The nanobody covered a patch of beta strands and neighbouring loops on a DUF1573 domain-containing protein from Thermonema. On this surface, exposed tryptophan, leucine and isoleucine side chains lay among polar and charged ones.

Target sequence: MRILLLAIGGLWGLLFHAKAQGRLVFSDSTYQLPHPLKKGQTAEVLLQCTNTGDAPVVIWQVQSSCYCVVSKKPTQAIAPGDSAYIQVSIQSEGLPTGPFRRHLLVISDAFPPEQLLCIEGVVEEKQ

Starting nanobody: QVQLVETGGGLVQAGGSLRLSCAASGNTSGIILYGWYRQAPGKQRELVAAILNDGNDYYADSVQGRFTISRDNAKNAVYLQMNSLTPEDTAVYFCNAVKWDDDDGSKLDDYWGQGTQVTVSS

A model of the two together, with the target as the first chain:
Amino acid sequence: MRILLLAIGGLWGLLFHAKAQGRLVFSDSTYQLPHPLKKGQTAEVLLQCTNTGDAPVVIWQVQSSCYCVVSKKPTQAIAPGDSAYIQVSIQSEGLPTGPFRRHLLVISDAFPPEQLLCIEGVVEEKQ
Amino acid sequence: QVQLVETGGGLVQAGGSLRLSCAASGNTSGIILYGWYRQAPGKQRELVAAILNDGNDYYADSVQGRFTISRDNAKNAVYLQMNSLTPEDTAVYFCNAVKWDDDDGSKLDDYWGQGTQVTVSS
Repeated sequence: MRILLLAIGGLWGLLFHAKAQGRLVFSDSTYQLPHPLKKGQTAEVLLQCTNTGDAPVVIWQVQSSCYCVVSKKPTQAIAPGDSAYIQVSIQSEGLPTGPFRRHLLVISDAFPPEQLLCIEGVVEEKQ
Repeated sequence: QVQLVETGGGLVQAGGSLRLSCAASGNTSGIILYGWYRQAPGKQRELVAAILNDGNDYYADSVQGRFTISRDNAKNAVYLQMNSLTPEDTAVYFCNAVKWDDDDGSKLDDYWGQGTQVTVSS
């Protein structure tokens, strides 16, 4: 796994300045569920990201803030210019009724290596 | 609520080795990852290596194959073994820890040590 570092000093500085670097850009830093989630239901969300850098990016891990939010990351590197998805399942049983907000930490070999995403929505009682 | 203290820096000749240690104390439960960063004068701080809570480790290209991150959970300690050092590795090295601040993950906390100087002479 590779992490590209900013240039330091002398001849090394020139080499680092020219080094390829991956960058992940997410379509939204906060994703709003389009519909309320009824207790007992699971919502499926695709979070799109694009590698806008000039080196491949590997997503190492996606950590969620609770067991009620489960994610599935791409396993292959994302080539420069390509897009990929993080699939997220949101289980209403682990969420309080009413508005909710939960976070995902995306950890990769891109710069910056740590990116925080937010998912928001509303849980409704069963009828 | 997490304190990090680095040790093991110093002066070493090119081609030599150093082992950095980071002692973690306080509320260390829930730490997602430990990282080693470095900062040379006039440069931005850069990630060198990271070890995640699942045991996977990751390295910057410039140190791949030369540096090894490891941890000892019983001692709450993280190590960076640095081999085949070059003058370009000269920097202040910082230990970093990242954790969720509460159960719903509304916040992330970063914790940093004060740093330890590594100087590699040619």

All structures and binding effects were computed, not measured, and may be mistaken. Numbering ran sequentially along each chain, without an antibody scheme.

Initially, CDR1 rested on target L105 and I107, CDR2 met W60, Q61, Q63 and I107, and CDR3 covered S65, H103, L105 and L116. Each round modified the baseline, the best design up to that point.

## Round 1: CDR2

Predicted affinity for D54->N/N56->D went down. Binder D54 had hydrogen-bonded to target Q61, while N56 had no stable partner. Moving the negative charge may have disturbed that bond, but the variant could not be placed reliably.

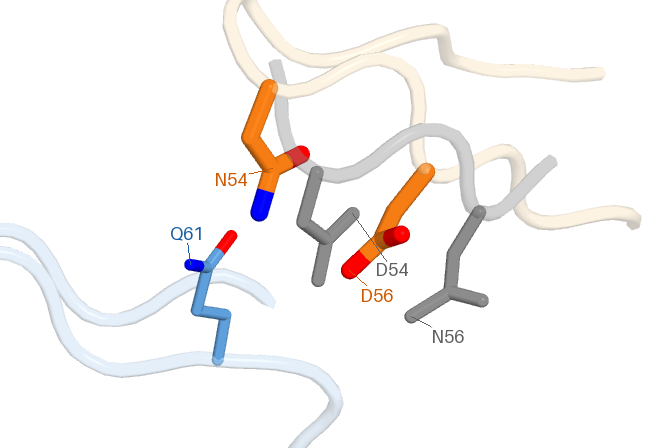
D54->N/N56->D near target Q61, with old side chains gray, new ones orange and target residues blue. The close-ups each come from a single predicted structure, whose polar contacts are dashed; the text goes by what most predictions agree on, which may be fewer bonds.

## Round 2: CDR1 and CDR3

With I32->V/W100->F included, the binder was expected to underperform the baseline. I32 had touched target L105, and W100 had spanned target S65, H103, L105 and L116. Both swaps removed nonpolar surface, though the resulting contacts were uncertain.

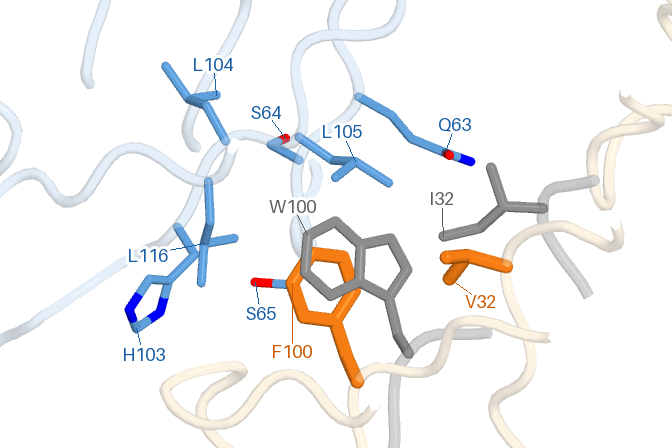
I32->V/W100->F beside target Q63, S65, H103, L105 and L116.

## Round 3: CDR2 and CDR3

D54->L/Y59->L/D103->F showed weaker modelled binding than the baseline. Leucine could not reproduce D54's hydrogen bond to target Q61, and binder Y59 and D103 had lacked lasting contacts. No dependable arrangement emerged to separate their effects.

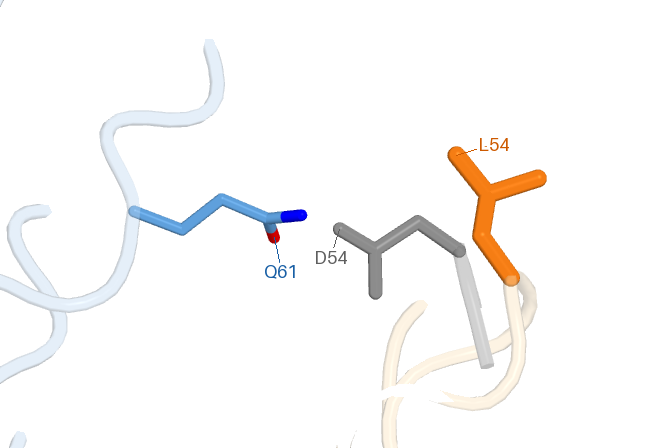
D54->L near target Q61, with the variant overlaid on the earlier pose.

## Round 4: CDR3

All told, D103->P/L108->S was predicted to bind more weakly. Binder L108 had leaned on target L105 and L116, which a small polar serine would cover poorly. Proline at the previously unengaged position 103 might also have bent the loop; the bound geometry was unresolved.

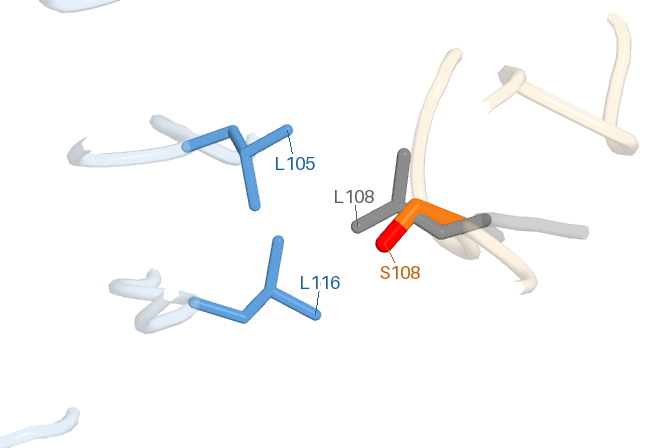
L108->S beside target L105 and L116.

## Round 5: CDR3

Computed affinity for W100->F alone fell. The smaller ring perhaps could not replace tryptophan across target S65, H103, L105 and L116 in this version of the interface, although its own placement was uncertain.

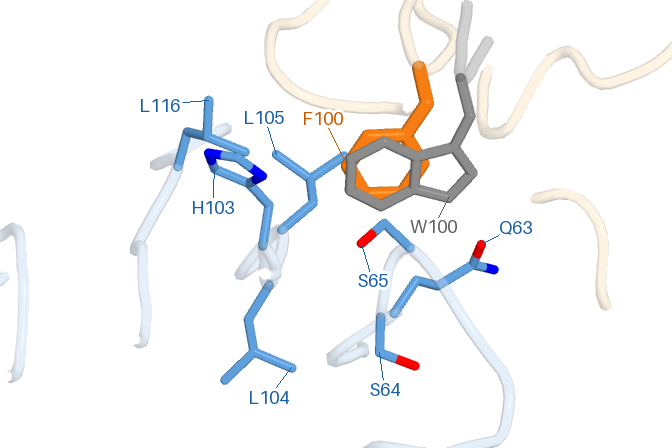
W100->F among target S65, H103, L105 and L116.

## Round 6: CDR2

Carrying Y59->L, the binder was predicted to trail the baseline. Binder Y59 had made no persistent target contact and the variant had no trustworthy pose, so contacts did not explain the loss.

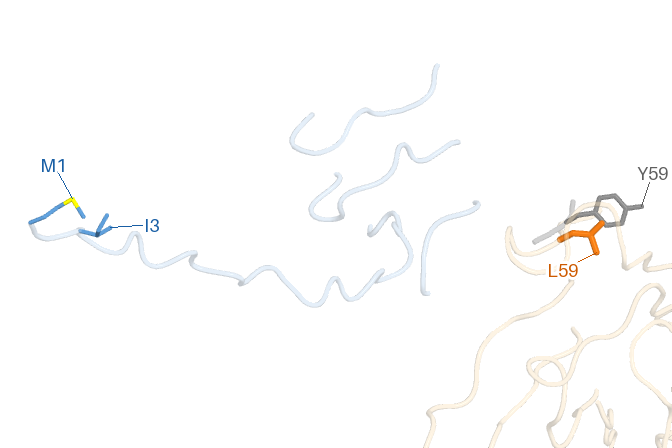
Y59->L with target M1 and I3.

## Round 7: CDR1 and CDR2

I32->L/Y58->W was expected to bind less well than the baseline. Binder I32 had sat against target L105, and Y58 against target W60. Altered branching or a larger ring may have spoiled either fit, but the new complex was too uncertain to tell.

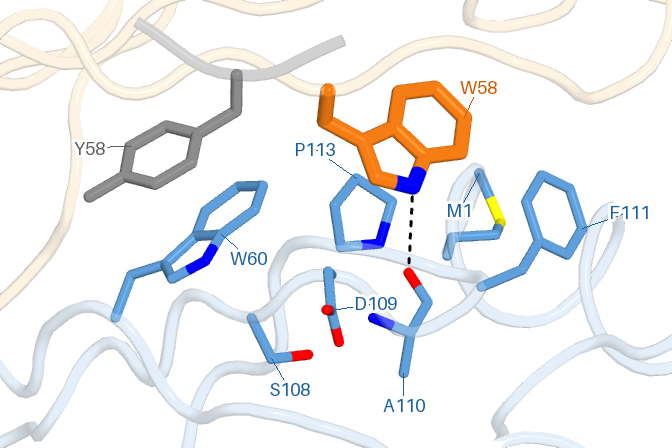
Y58->W near target W60, F111 and P113.

## Round 8: CDR1 and CDR3

Overall, L33->E/D103->V/D104->M bound more weakly in the prediction. L33 had covered target I107, D104 had grazed target S65 and R101, and D103 had no regular partner. A charge beside isoleucine was a plausible cost, unconfirmed without a reliable pose. The starting design remained the baseline.

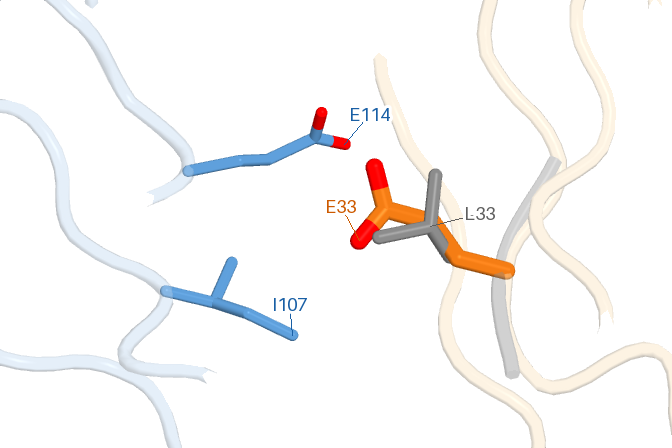
L33->E near target I107 and E114, with the variant overlaid on the earlier pose.

## Round 9: CDR2 and CDR3

Predicted affinity for L52->F/V98->W rose sharply. F52 kept leucine's contacts with target Q61 and I107 and added Q63. Where V98 had only brushed target E114, W98 lay against both E114 and L105. The larger rings probably filled space over the strands, though neither was tested alone.

The binder also shifted. Its A50 met target W60, and its Y58 hydrogen-bonded to the W60 backbone and touched Q61. Binder N53 lost its bond to target Q63, and W100 left target L116. Both swaps entered the baseline.

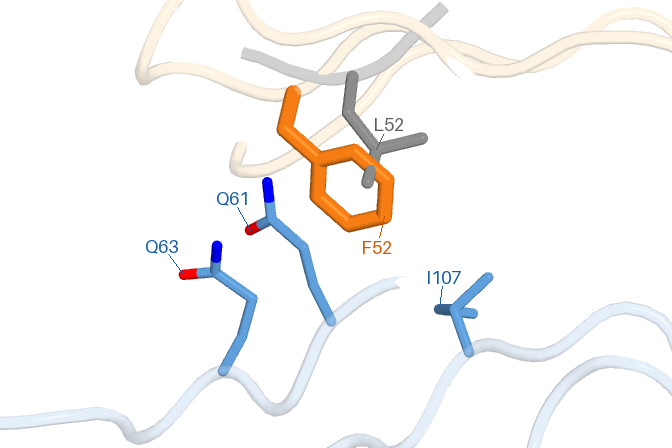
L52->F beside target Q61, Q63 and I107.

## Round 10: CDR3

With L108->P, the binder was predicted to outbind the baseline. Proline kept contact with target L116 but gave up L105, while binder K107 settled against target H103 and L116. Backbone hydrogen bonds from binder G105 to target S65 and from binder S106 to target H103 disappeared. Proline may have stiffened the loop in a useful shape, and it was carried forward.

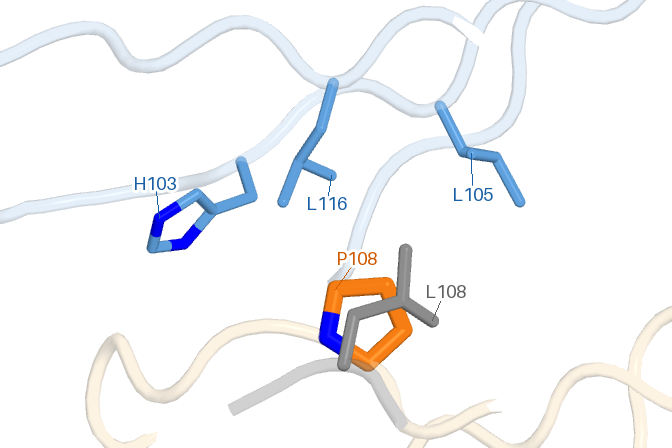
L108->P near target H103, L105 and L116.

## Round 11: CDR2 and CDR3

Taken together, N56->D/W100->F made modelled binding far weaker. N56 had skimmed target Q61, and W100 had rested on target S64, S65 and H103. Reduced ring area or extra charge near binder D54 could have contributed, but no credible pose distinguished them.

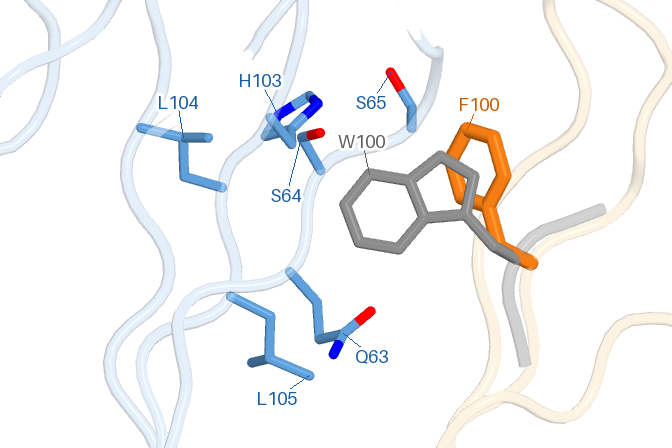
W100->F near target S64, S65 and H103, with the variant overlaid on the earlier pose.

## Round 12: CDR1 and CDR3

Computed affinity for I32->V/W100->F/G105->E went up. V32 touched target Q63, as I32 had. Binder F100 retained tryptophan's contacts with target S64, S65 and H103 and added Q63 and L105.

G105 had offered a backbone hydrogen bond to target H103. E105 instead lay along target F100 and R101, bonded to the R101 backbone and formed a salt bridge with R102, which binder D104 now touched too. Charge pairing may have helped accommodate the previously unfavourable phenylalanine, but no swap was isolated here. All three joined the baseline.

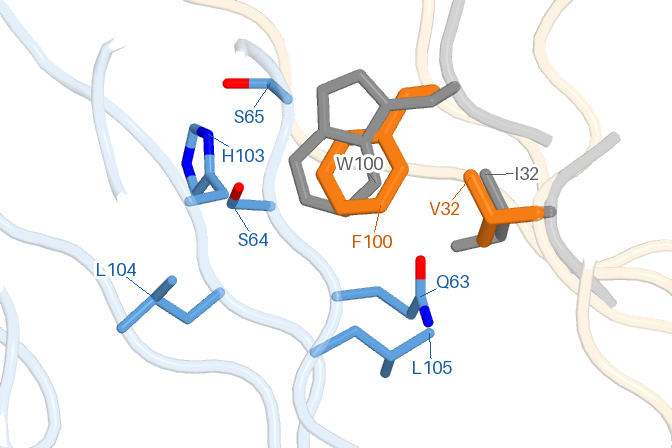
I32->V/W100->F among target Q63, S64, S65, H103 and L105.

## Round 13: CDR3

With F100->W/E105->D, the binder was expected to track the baseline closely. Tryptophan held the same patch except target L105. Aspartate lost glutamate's packing but preserved the bond to the target R101 backbone and the R102 salt bridge. Either pairing seemed acceptable, and the baseline stood.

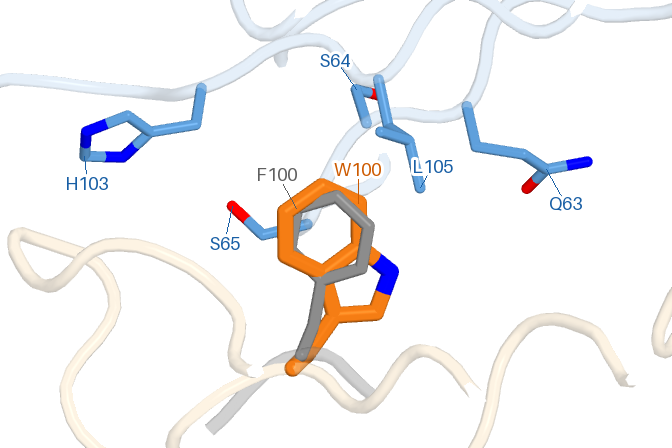
F100->W beside target Q63, S64, S65, H103 and L105.

## Round 14: CDR2 and CDR3

Y59->F/F100->V/S106->T showed far weaker predicted binding than the baseline, in a different pose. Binder position 59 lost its faint contact with target W60, and V100 merely grazed target H103 and L116. Position 106 traded a light touch on target H103 for a backbone hydrogen bond to S29. Losing the ring at 100 was a likely, unisolated cause.

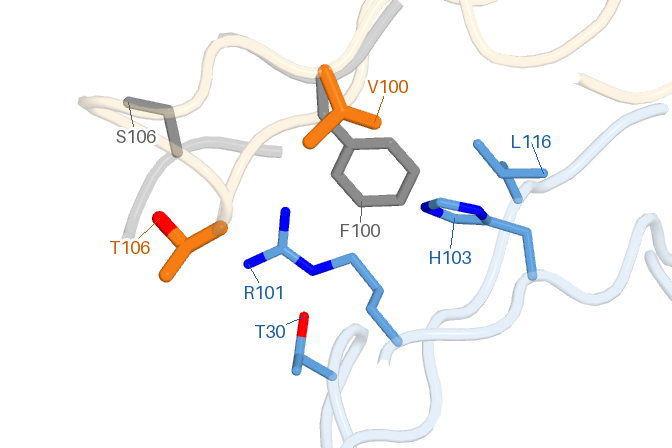
F100->V/S106->T near target T30, R101, H103 and L116, with the old binder overlaid on the new pose.

## Round 15: CDR1, CDR2 and CDR3

All told, V32->N/A50->N/S106->D was computed to bind far more weakly. N32 replaced packing on target Q63 with a hydrogen bond, N50 still met target W60, and D106 gained a backbone bond to target H103. However, binder Q44 lost its bond to target Q21, and binder F100 left H103. The new bonds perhaps failed to repay the cost of burying polar groups.

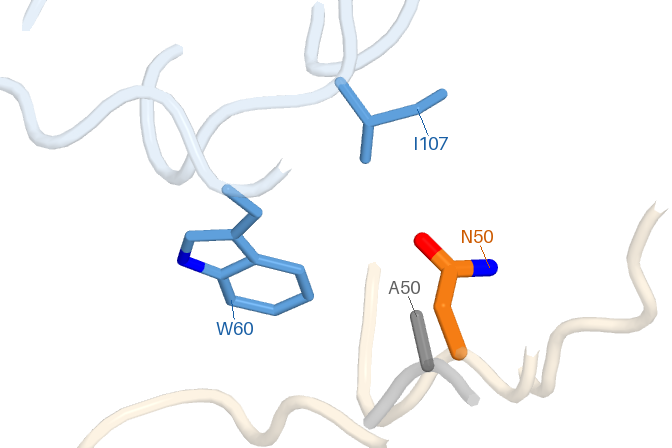
A50->N beside target W60 and I107.

## Round 16: CDR3

Predicted affinity for E105->S/S106->D/K107->P stayed about the same. S105 lacked the salt bridge to target R102 but made backbone hydrogen bonds to R101 and H103. D106 still only brushed target H103, and P107 rested on it as lysine had. The salt bridge appeared replaceable, and the baseline was kept.

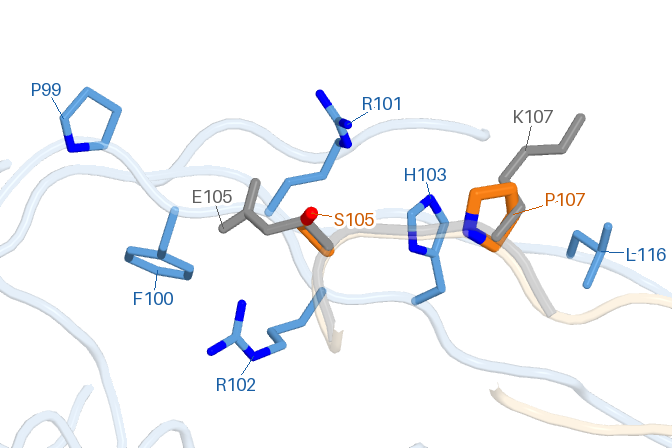
E105->S/K107->P near target F100, R101, R102 and H103.

## What the predictions favored

The best design came from round 12 and was predicted to bind far better than the start. It carried I32->V/L52->F/V98->W/W100->F/G105->E/L108->P.

Final nanobody: QVQLVETGGGLVQAGGSLRLSCAASGNTSGIVLYGWYRQAPGKQRELVAAIFNDGNDYYADSVQGRFTISRDNAKNAVYLQMNSLTPEDTAVYFCNAWKFDDDDESKPDDYWGQGTQVTVSS

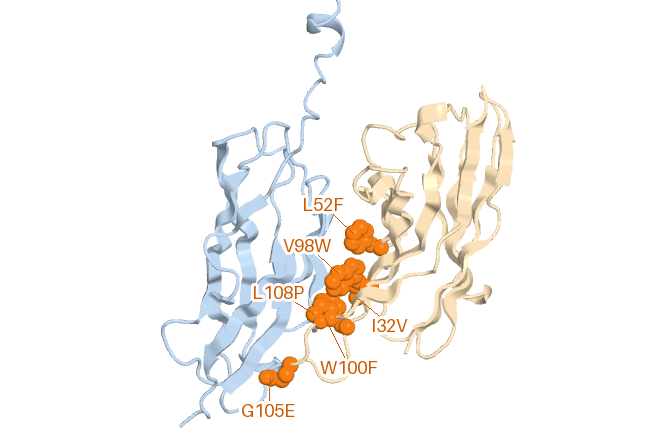
The final complex, with the target pale blue, the binder pale orange and side chains changed from the start as orange spheres.

The predictions favored aromatic coverage of the strands. The largest gain paired binder F52, over target Q61, Q63 and I107, with W98, over target L105 and E114. Binder position 100 suited an aromatic ring against target S65 and H103, although phenylalanine was an improvement only in combination with V32 and E105.

Around this core, the favored design kept nonpolar V32, L33 and A50 against target Q63, I107 and W60 respectively, with D54 and Y58 bonding to target Q61. Framework Y37, Q44 and L47 extended the interface to target E114, Q21 and P113. In CDR3, proline suited position 108 beside target L116, while position 105 accepted an acid or serine bonded to target R101 in the combinations tried.

The predictions disfavored leucine at binder position 59, along with combinations that removed D54, enlarged Y58, put valine at 100, or placed polar side chains at 32, 33, 50 or 108.